User: Which surface does this 92-residue minibinder cover on Gar1, the H/ACA RNA-protein complex protein from Desulfurococcaceae?

Target: MWIPLYKIGNRVNYRNGALILIKIGYFLHRVPSGKLLVKLSTTNIPRLGSKVLNSKGEVIGFVCDIIGPVRSPFAVVKPVGAEVQVNQYEEVFLRR

Starting binder: SKEEALKNIKEIFKTLGDERFGKIADNFLEKARKILKTKKSKKEKKREALKELYKTKEKMLKEIPPSEPKLKEKVDHLYWVVKFYIKDYFEQ

Here is the predicted structure of the unmutated complex.
Amino acid sequence: MWIPLYKIGNRVNYRNGALILIKIGYFLHRVPSGKLLVKLSTTNIPRLGSKVLNSKGEVIGFVCDIIGPVRSPFAVVKPVGAEVQVNQYEEVFLRR
Amino acid sequence: SKEEALKNIKEIFKTLGDERFGKIADNFLEKARKILKTKKSKKEKKREALKELYKTKEKMLKEIPPSEPKLKEKVDHLYWVVKFYIKDYFEQ
């Protein structure tokens, strides 16, 4: 069972292990193809293919593109399935 | 669908939360609807829609005095968001 303990900067510590989540940005909305548009911070830019996680540590999708200007980057995320639920402005993470 | 995409873009523009932009955004949506009805290729429609979006961004930026740089950043942000939405619409 994954229970967030709390957030230290861009990190979230989970009680049931040493899993560390690194905040990369937040979810904006879906685009017409069904992919997820994520606004990235200027740090911790993910690699293509990276697993994207919600604050509960659940995989919501995979990074398929990085777009936008250097000072304001976005990630395009292919969801693991059409049923993935993510609310606008929810923070998203990579696993360390 | 065309109308669903226009509705979603309208909702994105609404997140600006500023009355100065309503008519400018609605004008873009009207032009985008007309572009979608033409007989041109997807590539040409995409190009025309992105051109109108750029003009729309420039009109919105002209409404922002130098004392409000945060609002200018917000318009630039939404320009990129809508730009990708349009690209994705035509590329699927």

Advisor: It covers a largely hydrophobic patch of strands, including target V31, L37, I67, F74 and V76, and the loops around target P32 and P69. The binder's fourth helix makes most of the contact. All structures and binding effects here are computed, not measured, and may be mistaken.

User: Do binder mutations Y85→F and Q92→T leave binding better or worse?

Advisor: Worse, by prediction, so the starting binder remains the working design. F85 keeps the tyrosine's contacts with target V31 and P32, but the shorter T92 touches target S33 without reaching P32. Binder V81 also loses target H29. Either mutation could be responsible.

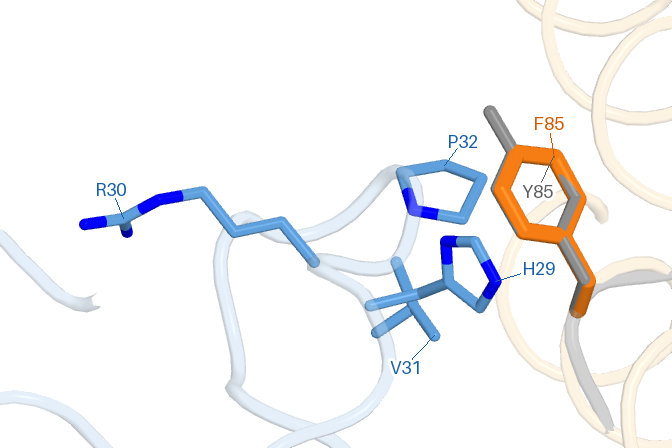
Y85→F near target H29, V31 and P32, with the old side chain gray, the new one orange and target residues blue. Each close-up shows one of several predicted models, with close polar atoms joined by dashes; the text follows the consensus of the predictions, so the two can differ.

User: I only have budget for mutants that improve binding. Does V81→L with D88→T qualify?

Advisor: It doesn't; predicted binding drops sharply. V81 rests against target H29, L37 and F74, while D88 hydrogen-bonds to target S33 and its backbone. The mutant cannot be placed reliably, so crowding by leucine or loss of those bonds is only a guess.

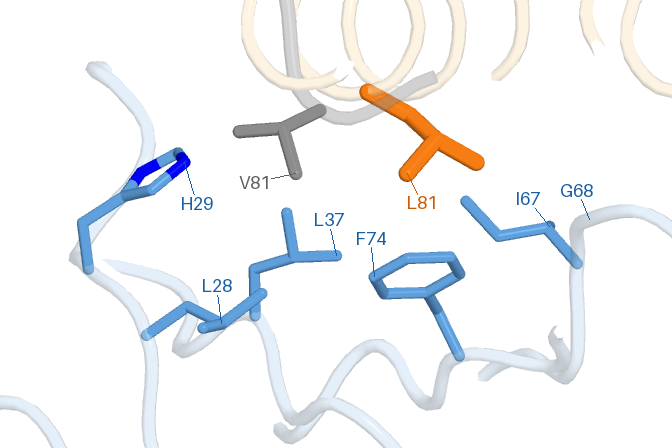
V81→L among target L28, H29, L37, I67 and F74.

User: Should L36→M with V81→S be considered a downgrade?

Advisor: No, it is predicted to be a lateral move, and is not kept. Binder position 36 has no stable contact either way. The small S81 only grazes the target residues that valine packs against, while binder H77 trades target F74 for a hydrogen bond to S72, which may compensate.

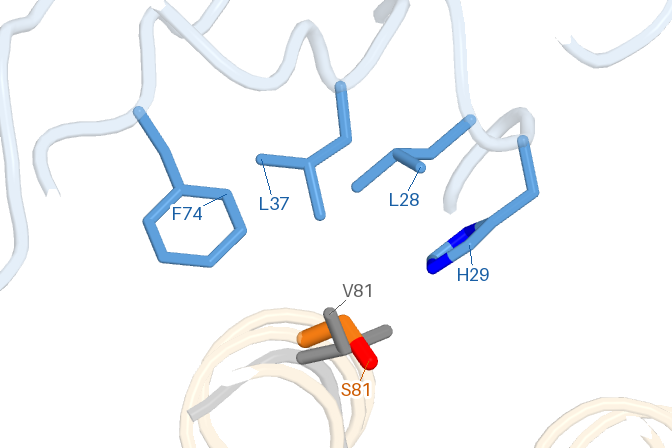
V81→S beside target L28, H29, L37 and F74.

User: Quick check on V81→I with Q92→N: gain, loss, or wash?

Advisor: A large predicted loss. I81 keeps target L37 and F74 and exchanges H29 for L28. Q92 lies against target P32 and S33, whereas N92 just brushes S33. Extra bulk at one site or shorter reach at the other could be the cause.

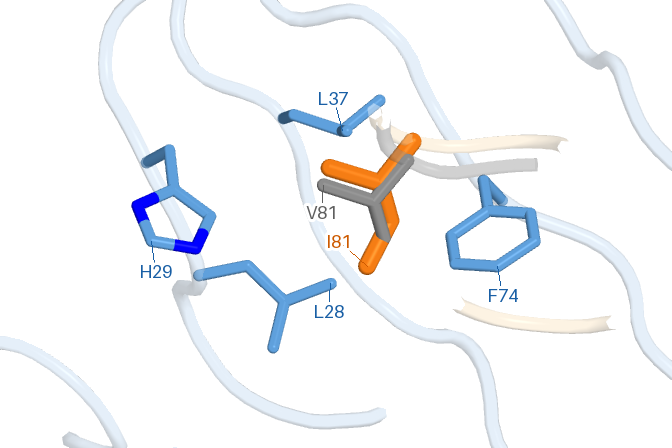
V81→I beside target L28, H29, L37 and F74.

User: How would N27→K with H77→D change the interaction?

Advisor: It is expected to strengthen it, and both mutations enter the working design. H77 simply leans on target K39 and F74. D77 keeps F74, forms a salt bridge with K39 and hydrogen-bonds to target S72. A carboxylate plausibly suits those polar neighbors, and binder position 27 makes no lasting contact, though neither mutation is tested alone.

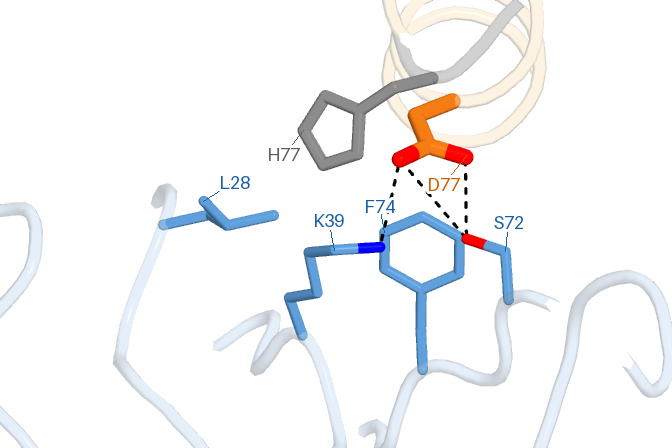
H77→D near target K39, S72 and F74.

User: Is F84→E better or worse than that working design?

Advisor: Worse, in the prediction. F84 sits against target V31, I67 and V76; E84 keeps the last two and touches L37 instead of V31. These hydrophobic side chains offer a charge no partner, so partly burying glutamate probably carries a cost.

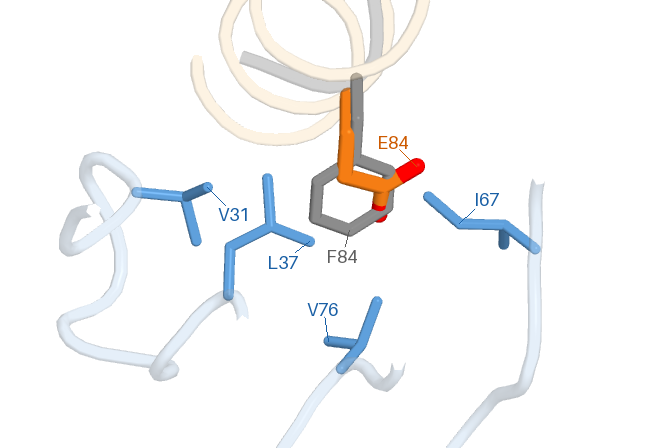
F84→E against target V31, L37, I67 and V76.

User: Does W80→Q qualify for my budget?

Advisor: It qualifies; predicted binding goes up, and Q80 joins the working design. Tryptophan covers target G68, P69 and F74, while glutamine only skims target I67. The binder shifts: its N8 meets target H29, and its E11 hydrogen-bonds to target H29 and Q88. Binder D77 gives up its bonds to target K39 and S72 and now bonds to the backbone of V70 and R71. Removing the bulky ring may allow a better overall fit.

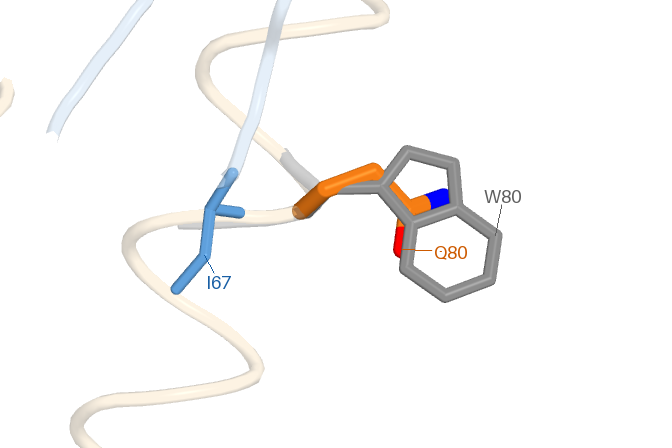
W80→Q near target I67, with the old binder laid onto the new pose.

User: Would L78→A with F84→L count as a downgrade?

Advisor: Yes, a steep predicted downgrade. A78 loses leucine's contacts with target S72 and F74, and L84 retains target I67 but not V31 or V76. Both mutations shrink hydrophobic side chains, probably leaving the patch poorly covered. Binder E11 also switches from target H29 and Q88 to target Y89.

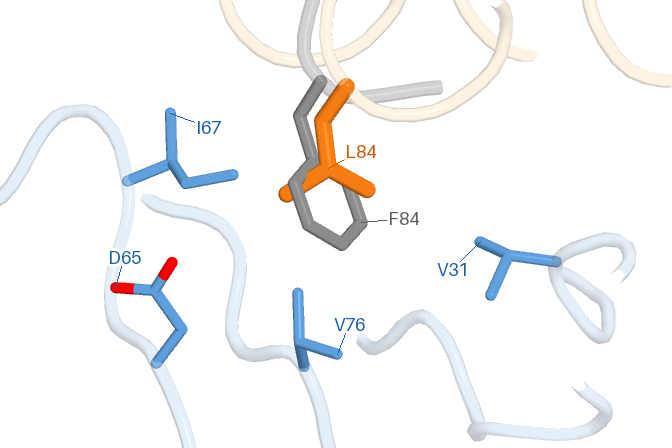
F84→L near target V31, I67 and V76.

User: D77→W with L78→K: gain, loss, or wash?

Advisor: A heavy loss, as modelled. W77 lies on target I67, G68 and P69 without aspartate's backbone bonds to V70 and R71. K78 hydrogen-bonds to target S72 but brings a charge beside F74, where leucine offers a nonpolar surface. Binder E11 loses its bonds too, so several causes are possible.

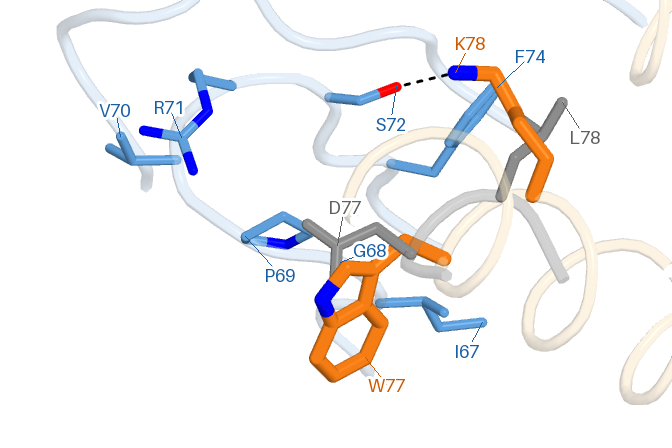
D77→W and L78→K along target I67 through S72 and F74.

User: What would Y85→W do to the interaction?

Advisor: Predicted binding hardly changes, so tyrosine stays. W85 keeps target V31 and P32 and adds a hydrogen bond to H29. Meanwhile binder V81 loses target L37 and binder F84 loses target V31, perhaps cancelling the benefit.

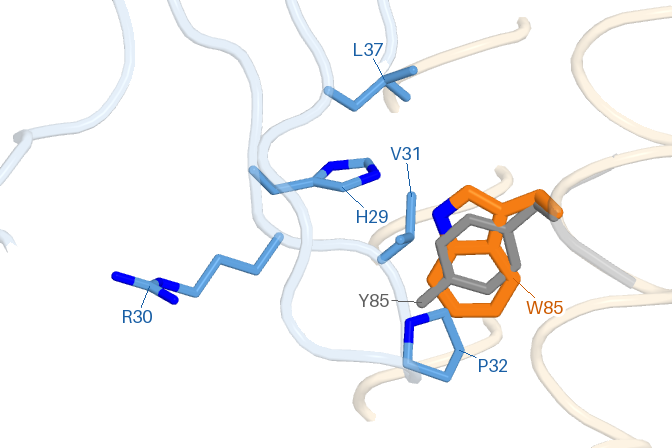
Y85→W beside target H29, V31 and P32.

User: Tell me whether L78→V with Y85→I binds better or worse.

Advisor: Far worse, by prediction. V78 no longer reaches target S72 or F74, and the binder adopts a different pose, with I85 on target F74 rather than V31 and P32. These smaller, beta-branched side chains may be unable to support the previous arrangement.

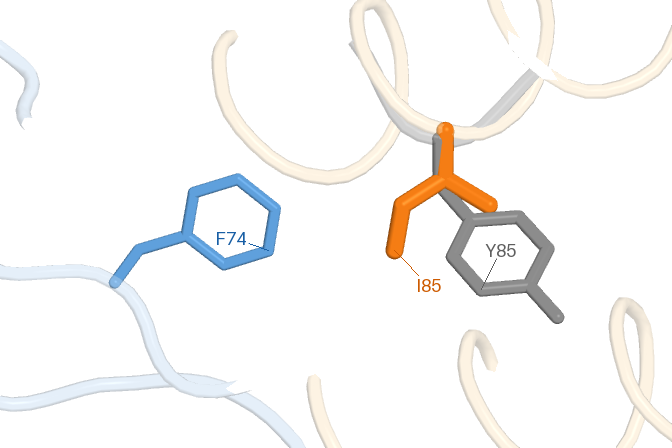
Y85→I near target F74, with the old binder overlaid on the new pose.

User: Does E11→K earn a place in the budget?

Advisor: It doesn't; computed binding falls a long way. Lysine loses glutamate's hydrogen bonds to target H29 and Q88, plausibly because it cannot accept them, and finds no stable partner. The pose shifts, and binder N8, I12 and T15 also lose contacts. Binder D77 regains its salt bridge with target K39, apparently without making up the difference.

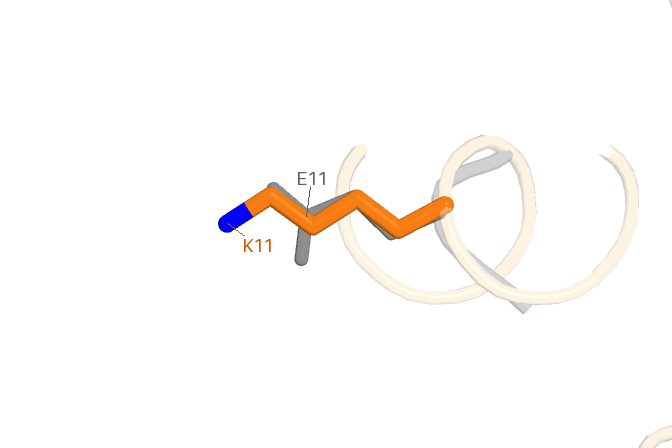
E11→K, with the old binder laid onto the new pose and no target residue close enough to draw.

User: Is D76→T with V81→S a downgrade?

Advisor: Yes, a predicted downgrade. Binder position 76 has no stable contact before or after. V81 now nestles against target L37, I67 and F74, whereas serine makes only glancing contacts. The pose shifts and binder N8 and E11 lose their partners. The earlier mutant containing S81 has no such contacts to lose, which might explain its milder outcome.

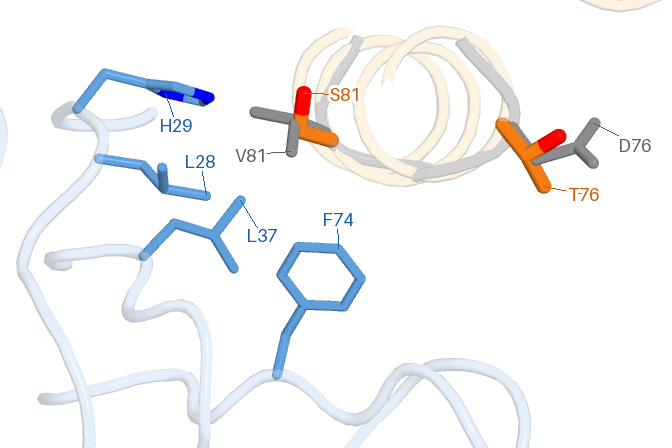
V81→S and D76→T with target L28, H29, L37 and F74, the old binder overlaid on the new pose.

User: Sanity check on V81→Q: gain, loss, or wash?

Advisor: A predicted wash, so valine stays. Q81 keeps target L37 and F74, swaps I67 for L28 and hydrogen-bonds to H29. Again the pose shifts and binder N8 and E11 lose their partners, but glutamine's longer chain and new bond may compensate where serine cannot.

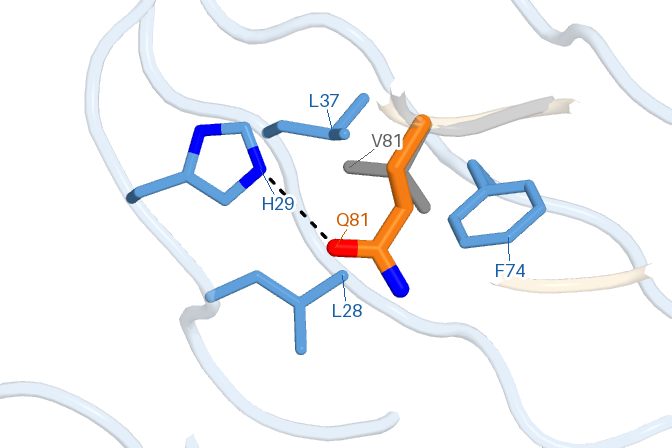
V81→Q among target L28, H29, L37 and F74, with the old binder laid onto the new pose.

User: How would Q92→F affect binding?

Advisor: It is expected to weaken it greatly. The binder's last residue keeps target S33 but loses P32, and farther away binder K74 and L78 lose their hold on target S72. An aromatic ring seems a poor fit at this end, though the local contacts do not explain so large an effect.

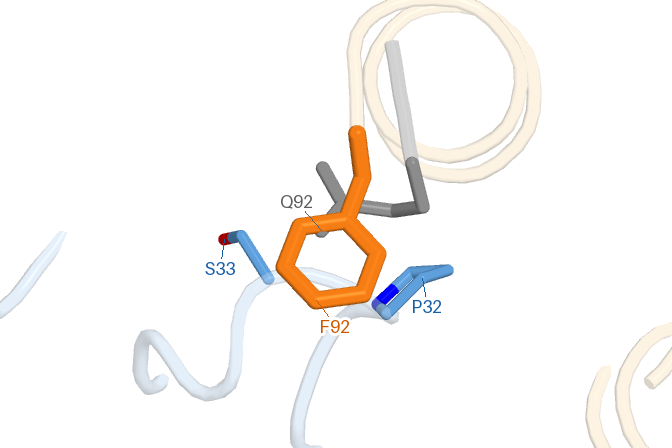
Q92→F beside target P32 and S33.

User: Does K74→E leave things better or worse?

Advisor: Much worse, as computed. K74 lies along target R71 and makes a backbone hydrogen bond with S72. Glutamate might seem a natural partner for arginine, yet E74 makes no lasting contact, and binder D77 loses its bonds to the target backbone. Fit against this loop may matter more than opposite charges.

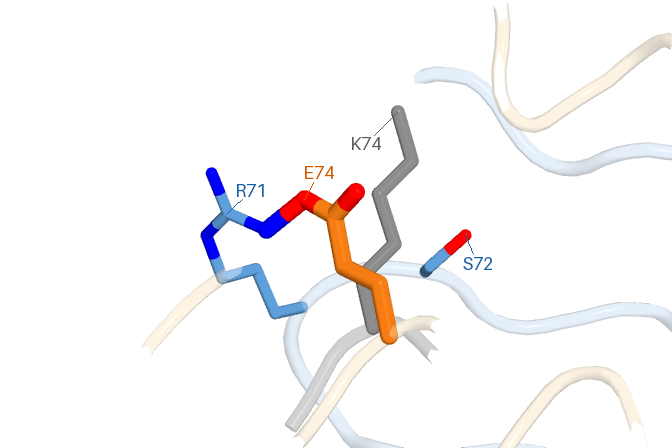
K74→E near target R71 and S72.

User: Is N8→H with Q92→V worth my budget?

Advisor: No; predicted binding goes far down. H8 keeps target H29 and adds a hydrogen bond to the backbone of R30, while V92 retains target P32 and S33. Those contacts do not explain the drop, although binder K74 and L78 again let go of target S72.

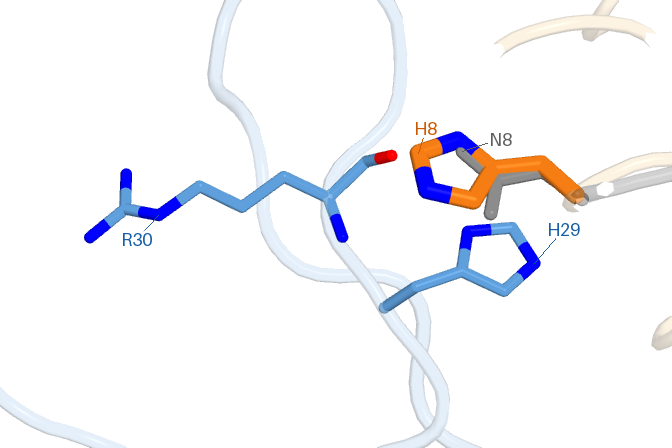
N8→H beside target H29 and R30.

User: Should we consider K74→R with D77→E a downgrade?

Advisor: Yes, a severe one in the prediction, although both charges are preserved. R74 loses target R71 and S72. E77 forms a salt bridge with target K39 and bonds to S72, replacing aspartate's backbone bonds to V70 and R71. Binder E11 loses its hydrogen bonds as well. Side-chain length and shape probably matter here.

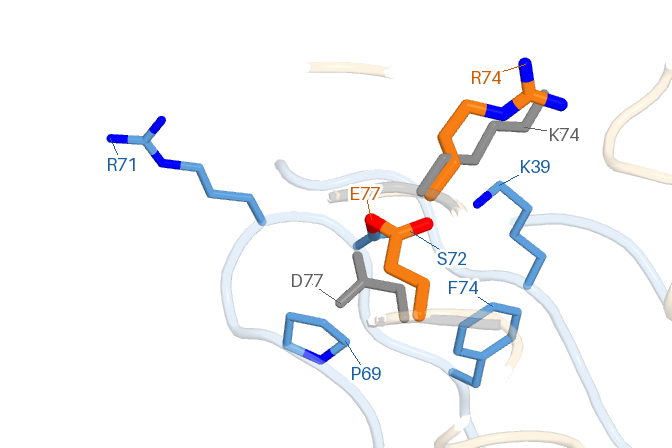
D77→E and K74→R near target K39, P69, R71 and S72, with the old binder overlaid on the new pose.

User: Which design is best overall?

Advisor: The one carrying N27→K, H77→D and W80→Q. It is predicted to bind far better than the start, with a confidently modelled interface.

Final binder: SKEEALKNIKEIFKTLGDERFGKIADKFLEKARKILKTKKSKKEKKREALKELYKTKEKMLKEIPPSEPKLKEKVDDLYQVVKFYIKDYFEQ

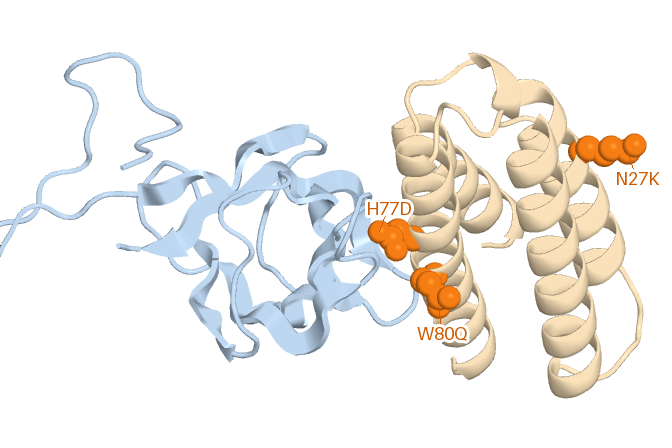
The final complex, with the target pale blue, the binder pale orange and side chains that differ from the start as orange spheres.

User: What does this target want from a binder?

Advisor: The predictions favor hydrophobic coverage from the fourth helix: binder L78 and V81 around target F74, and aromatic rings at binder 84 and 85 around target V31. Binder 81 also tolerates glutamine, and 85 tryptophan.

Around that center they favor polar contacts: binder D77 and K74 at the target loop from V70 to S72, binder E11 at target H29 and Q88, and binder D88 and Q92 at target P32 and S33. Glutamine is preferred to tryptophan at binder 80, apparently letting the first helix engage more fully.

They disfavor a negative charge at binder 84, charge reversal at 11 or 74, and phenylalanine at 92. Paired mutations also caution against enlarging binder D77 or trimming L78 together with either aromatic ring. A salt bridge to target K39 is not, by itself, a sign of better predicted binding.